The target is a YozE family protein from Gammaproteobacteria, or possibly one domain of it. Its site is a largely helical surface where nonpolar side chains lie among charged ones, with loops alongside. The binder was a nanobody of 126 residues, and both chains are numbered sequentially, without an antibody numbering scheme. Every structure and binding effect described here was computed, and none was measured.

Target sequence: MNQRKHEPSNFYVWLLKQTDQKSPIGDLAKDVKIDTFFPRAGSSIEPFKKYLMQKSVDSLVIQALEDAWLKYSESNTSEITGLTRP

Starting nanobody: EVQLQASGGGLVQAGGSLRLSCAASGRTISDYPVAWFRQAPGKEREFVTAIGPSGFLRSYTDSVKGRFTISRDNAKNTVYLEMNSLKPEDTAVYYCATVRDDYPVDYDDEEEYDYWGQGTQVTVSS

Co-folded model of the target and the binder:
């Protein structure tokens, strides 16, 4: 399955649904919600990570983004290829 | 209507510390970003730091990174700026600002901010 055709904004939309979580992901979501320039689309974590690094944010924010991306990816890509997991 | 009151400025020796407060009234600010800007005599106002509604995203201009910490206490409707290792070039009037609730903003762009406090003077002597 090719996630990129179905998800140019899916991570962003998924993230904004996390605003009520009492967690670093929820805190990230609340702050992203009101940020005009946070990327709306991307097929990997890299554009989102690059954006946050340019804002001179703390490393805990980058960790929250990485955790959010992992949760998003697992919820949308359950065993797409069935290949061995590294 | 939102009113912001910046306070906590003063005279301090280089290497010293100050804690500024930005108290808001007329609106609960817990859903809004807050930023600090500063203006030294004869210079344009410049971005210092901003904090998102949850307090998680915090941005700092490079010259204050590692020395300044922004935080918020939403129960007190107040944002704080802890300034450590102060230098003479930090001397300025410090202003806090926030936005109306309708639009996402670029946190470090002063043109995005609608409500401004009066400012508090910070003077760092060598």
């Amino acid at each position: 399955m090719n996630q990129r055709k179905h998800e140019p904004s899916n991570f962003y939309v998924w993230l904004l649904k996390q605003t009520d979580q009492k967690s670093p992901i929820g805190d990230l979501a609340k702050d992203v919600k009101i940020d005009t320039f946070f990327p709306r689309a991307g097929s990997s974590i890299e554009p989102f990570k690059k954006y946050l690094m340019q804002k001179s944010v703390d490393s805990l924010v980058i960790q929250a983004l990485e955790d959010a991306w992992l949760k998003y990816s697992e919820s949308n890509t359950s065993e797409i290829t069935g290949l061995t997991r590294p | 209507e939102v009113q912001l009151q910046a306070s906590g400025g003063g005279l301090v020796q280089a290497g010293g510390s100050l804690r500024l407060s930005c108290a808001a009234s007329g609106r609960t600010i817990s859903d809004y970003p807050v930023a600090w800007f500063r203006q030294a005599p004869g210079k344009e106002r410049e971005f210092v730091t901003a904090i998102g509604p949850s307090g998680f995203l915090r941005s700092y201009t490079d010259s204050v990174k590692g020395r300044f910490t922004i935080s918020r206490d939403n129960a007190k409707n107040t944002v704080y700026l802890e300034m450590n290792s102060l230098k003479p070039e930090d001397t300025a009037v410090y202003y806090c600002a926030t936005v109306r609730d309708d639009y996402p903003v670029d946190y470090d762009d002063e043109e995005e901010y609608d409500y401004w406090g009066q400012g508090t003077q910070v003077t760092v002597s060598s």

In the starting model, the nanobody's CDR2 gathered around target D31, while its F56 lay against a mostly nonpolar patch. CDR3 ran beside the target from I34 to F37. Each round made substitutions in the template, the best design up to that point, and was judged against it.

Once L57Q and V105H were made in the first round, the predicted interaction was severely undermined. The model could not place the variant reliably, so only the old contacts offer clues. L57 in CDR2 had leaned on target D31, and the backbone of V105 in CDR3 had hydrogen-bonded to target I34 and T36. Either polar replacement may have unsettled its loop.

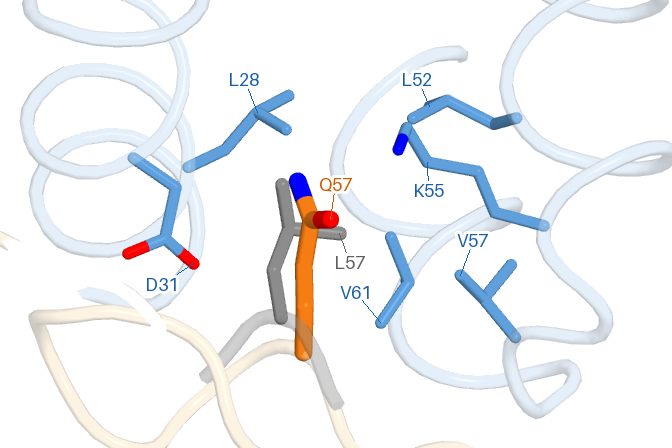
L57Q near target L28, D31 and L52, with the old side chain gray, the new one orange and target residues blue. Each close-up shows one of several predicted models, with close polar atoms joined by dashes; the text follows the consensus of the predictions, so the two can differ.

The modelled grip of the G52N and L57F variant loosened sharply, leaving no dependable pose. G52 in CDR2 had only grazed target D31. Both substitutions added bulk near that aspartate, so crowding is plausible, though neither can be blamed alone.

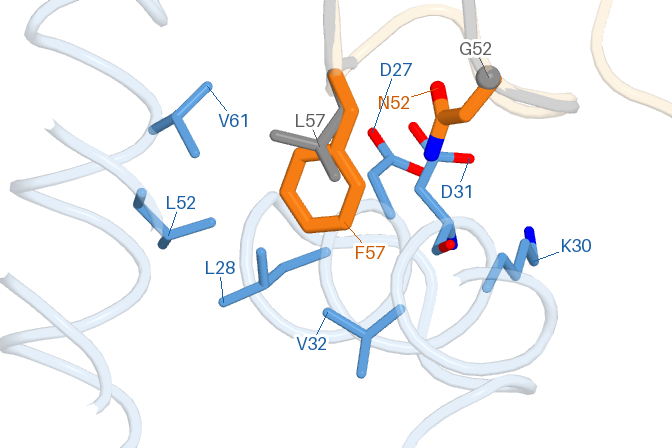
L57F and G52N, overlaid on the earlier pose, near target D27, L28 and D31.

In the S54T and F56L variant, predicted recognition was poorer, and its position was uncertain. S54 had hydrogen-bonded to target D31 and the backbone of D27, while F56 had covered target P24, D27, L28, L60, V61 and A64. Threonine keeps the hydroxyl but adds a methyl, and leucine gives up the flat ring. Either could have altered the fit.

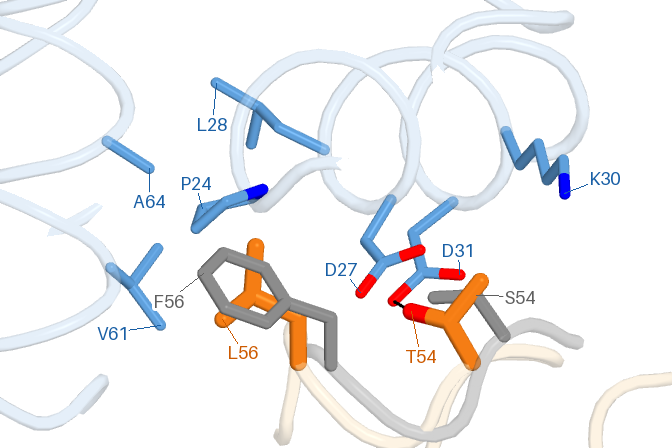
F56L and S54T beside target P24, D27, L28 and D31.

When introduced alone into CDR3, Y107H greatly impaired predicted binding, and no convincing complex emerged. The tyrosine had rested on target I34 and hydrogen-bonded to the backbone of D31. Histidine is shorter and more polar, and probably could not do both jobs.

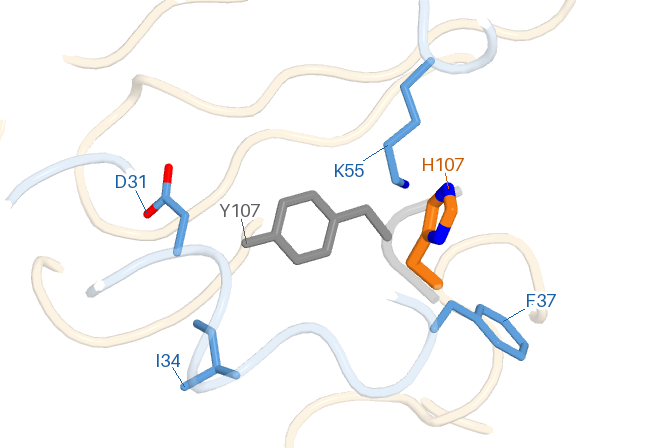
Y107H with target D31, I34, F37 and K55.

Given F56Y and R58S, computed binding dropped and the pose became unreliable. The first substitution added a hydroxyl at the nonpolar patch, and the second removed the CDR2 arginine that formed a salt bridge with target D58. Either might have been costly.

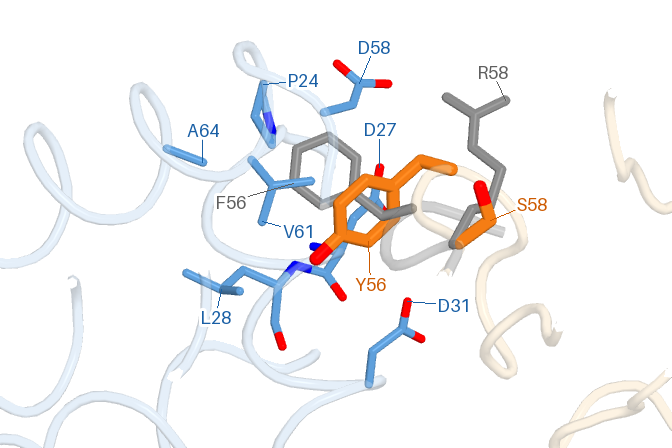
F56Y and R58S, overlaid on the earlier pose, with target P24, L28, D58 and V61.

Once V105S was made, the predicted interaction weakened, with no clear placement on the target. Serine could in principle make the same backbone bonds to target I34 and T36. The loss suggests that valine's branched side chain, which favors an extended backbone, helped hold them in line.

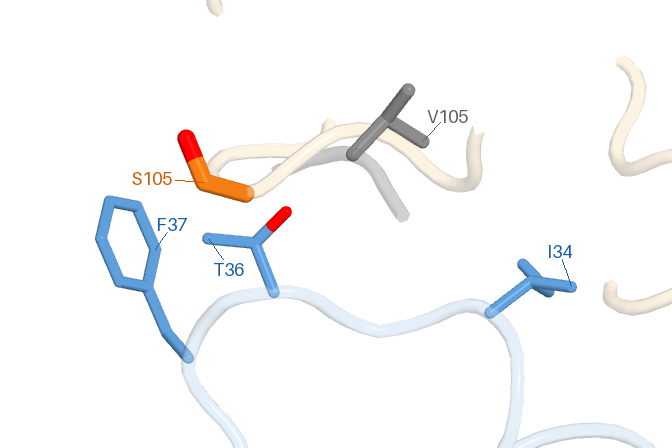
V105S, overlaid on the earlier pose, beside target I34, T36 and F37.

The predicted grip of the P53E variant loosened greatly, and it found no settled pose. This CDR2 proline had sat against target D31 and I34. Glutamate removed a rigid ring and brought negative charge near an aspartate, two possible explanations.

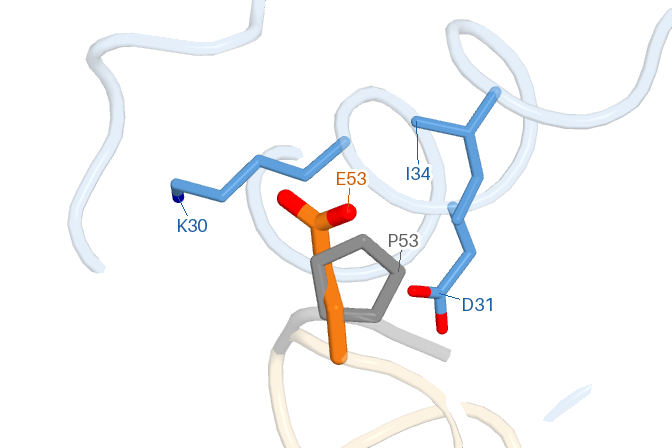
P53E near target K30, D31 and I34.

In the variant carrying F56I and V105A, modelled recognition was much poorer, with no trustworthy complex to inspect. Isoleucine offered the nonpolar patch a smaller side chain, while alanine removed the branching beside target I34 and T36. This round could not separate their effects.

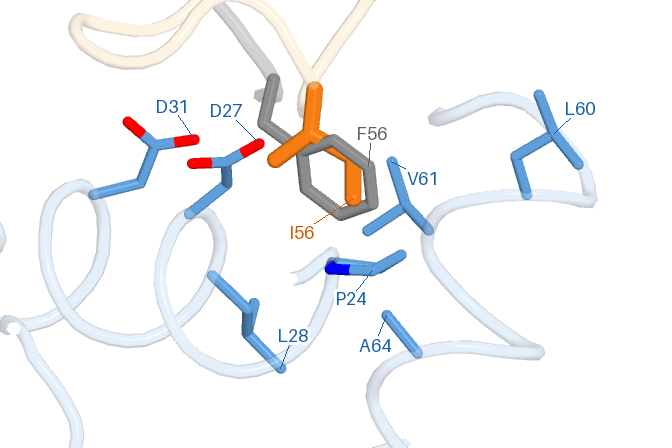
F56I among target P24, L28, L60, V61 and A64.

P53T, introduced alone, badly impaired predicted binding and left the pose unresolved. Threonine is uncharged, so repulsion could not explain both losses at this position. More likely, proline's shape and stiffness suited the turn against target D31 and I34.

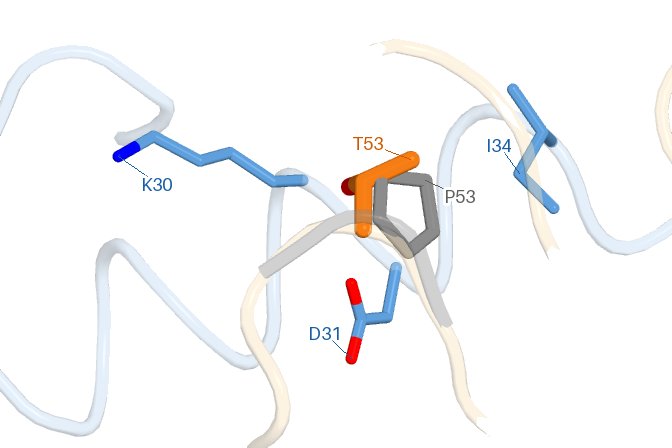
P53T, overlaid on the earlier pose, near target K30, D31 and I34.

With F56I and E110L, predicted binding rose, and this variant became the template. I56 kept the backbone hydrogen bond to target D31 and the contacts with P24, D27, L28 and V61. It gave up target L60 and A64 but now also pressed against D31. Position 110 in CDR3 had no lasting contact before or after. The gain cannot be assigned to either substitution, though it makes V105A the likelier culprit in the earlier F56I pairing.

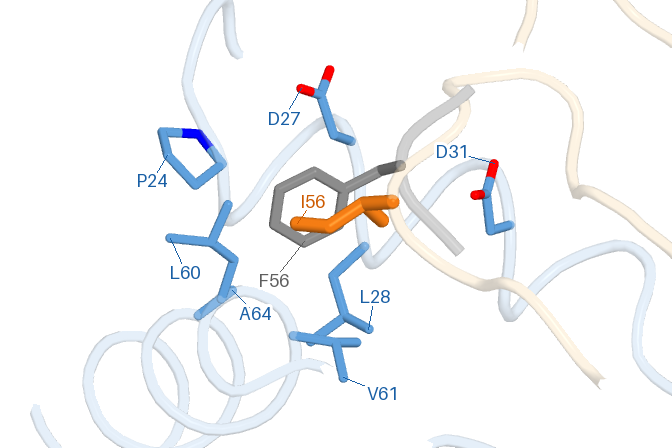
F56I with target P24, D27, L28, D31 and V61.

Once S54N and Y107F were made in the new template, the computed interaction was heavily undermined, and no reliable pose remained. Both substitutions removed hydroxyls from residues that had hydrogen-bonded to target D31. Asparagine may have been too long for the serine's place, and phenylalanine has no side-chain donor.

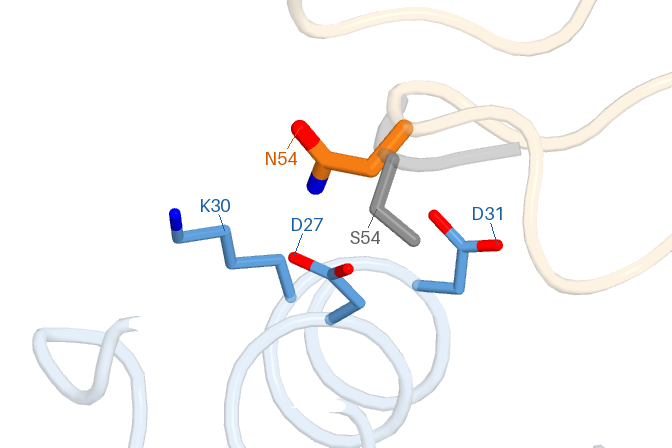
S54N beside target D27, K30 and D31.

The predicted grip of the G52L and P104N variant loosened. L52 in the nanobody gained contact with target D31 and I34. In CDR3, N104 kept its backbone bond to target T36 but lost proline's packing against I34 and T36. Elsewhere, P53 lost touch with target D31, V105 lost its backbone-to-backbone bond with T36, and Y107 lost its bond to the D31 backbone. The new packing apparently did not repay these disturbances.

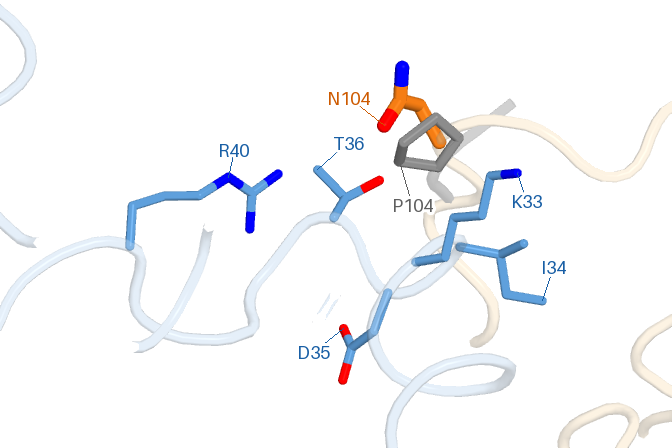
P104N near target I34, D35 and T36.

In the I56V and D106L variant, predicted recognition was far poorer, and the model could not settle on a complex. Valine shortened the reach into the nonpolar patch. Leucine might seem a natural partner for target F37, which D106 had touched, but the aspartate may have helped shape CDR3.

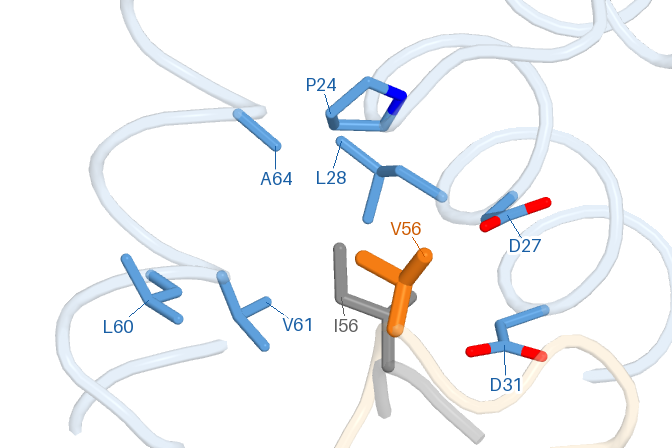
I56V facing target P24, L28 and V61.

When introduced into the template, Y107N strongly impaired modelled binding, leaving its placement in doubt. The tyrosine had lain against target I34 and D35 while bonding to the D31 backbone. Like histidine, asparagine can form hydrogen bonds but presumably lacked the reach and packing surface.

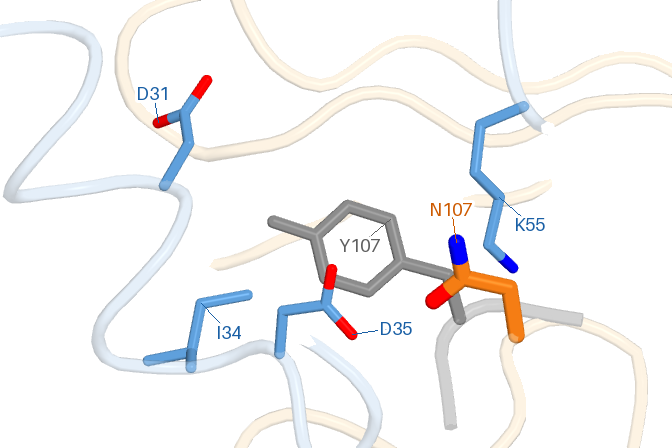
Y107N, overlaid on the earlier pose, with target D31, I34 and D35.

Given Y103S in CDR3, predicted binding rose, and the substitution joined the template. Tyrosine and serine alike only brushed target I34. The new contacts appeared elsewhere, between nanobody L57 and target L52, and between framework K65 and target V57. Removing the ring may have let the nanobody seat differently, an indirect effect.

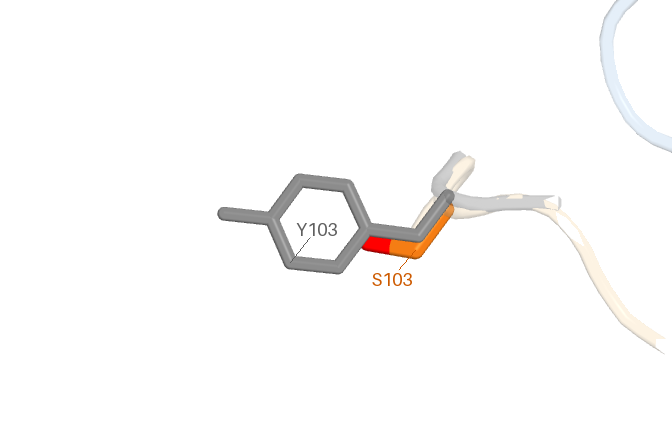
Y103S, with no target residue close enough to be drawn.

Once E112D was made, the predicted interaction was essentially preserved, and the template stayed as it was. This CDR3 position kept its negative charge and held no persistent contact with the target in either form.

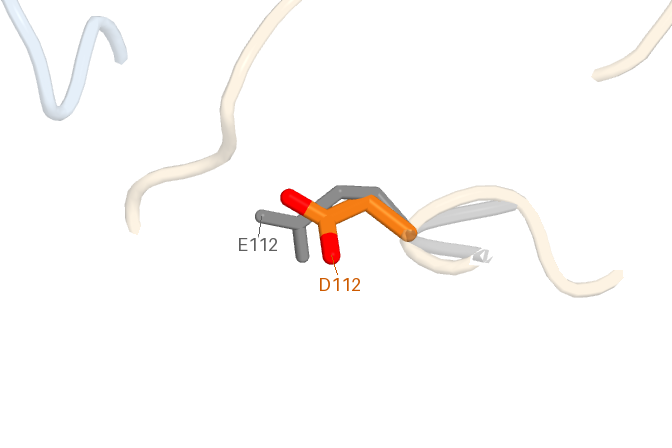
E112D, with no target residue near enough to show.

The computed grip of the T28S variant neither tightened nor loosened appreciably, so the template was retained. Neither side chain at this CDR1 position steadily touched the target, which probably explains why a methyl group mattered so little.

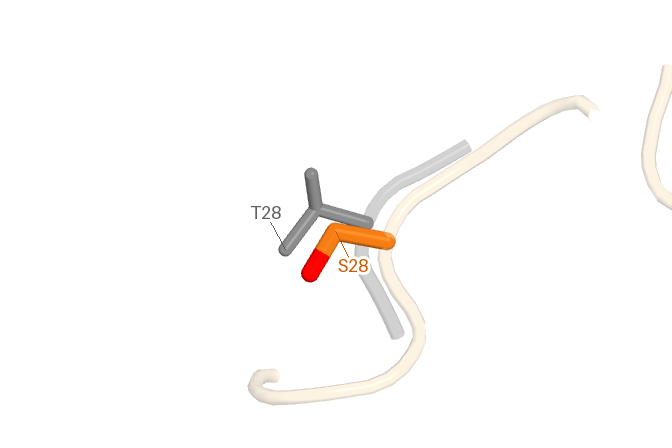
T28S, with no target residue within drawing range.

The best design overall carried F56I, Y103S and E110L. It was predicted to bind far better than the starting nanobody, with moderate confidence in the modelled interface.

Final nanobody: EVQLQASGGGLVQAGGSLRLSCAASGRTISDYPVAWFRQAPGKEREFVTAIGPSGILRSYTDSVKGRFTISRDNAKNTVYLEMNSLKPEDTAVYYCATVRDDSPVDYDDLEEYDYWGQGTQVTVSS

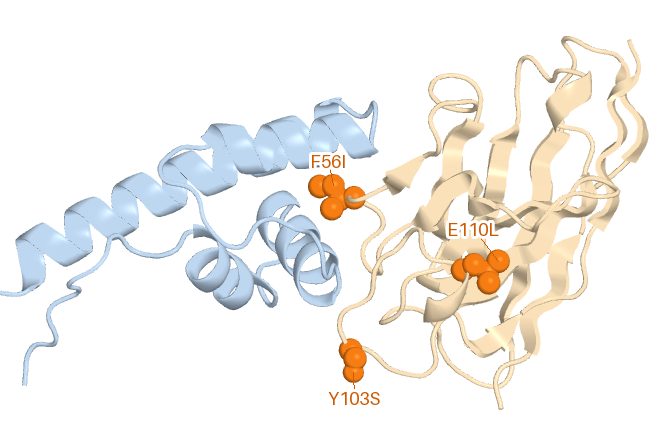
The final complex, with the target pale blue, the nanobody pale orange and side chains changed from the start as orange spheres.

For this target, the predictions favor a CDR2 that surrounds target D31 with hydrogen bonds, from a small serine at 54 and the backbone of residues 54 to 57, with proline at 53. They favor a nonpolar side chain at 56 against target P24, L28 and V61, isoleucine in the best design. In CDR3, they favor valine at 105, its backbone paired with target I34 and T36, and tyrosine at 107, which combines packing with a bond to the D31 backbone. At 103, serine was preferred to tyrosine. Salt bridges from nanobody R58 to target D58 and from nanobody D108 to target K55 complete the model, although neither was tested alone.

The predictions argue most directly against replacing the nanobody's P53, V105 or Y107, where every single substitution tried lost ground. Replacing its G52, S54, L57, P104 or D106 also looks risky, though that evidence comes only from paired substitutions.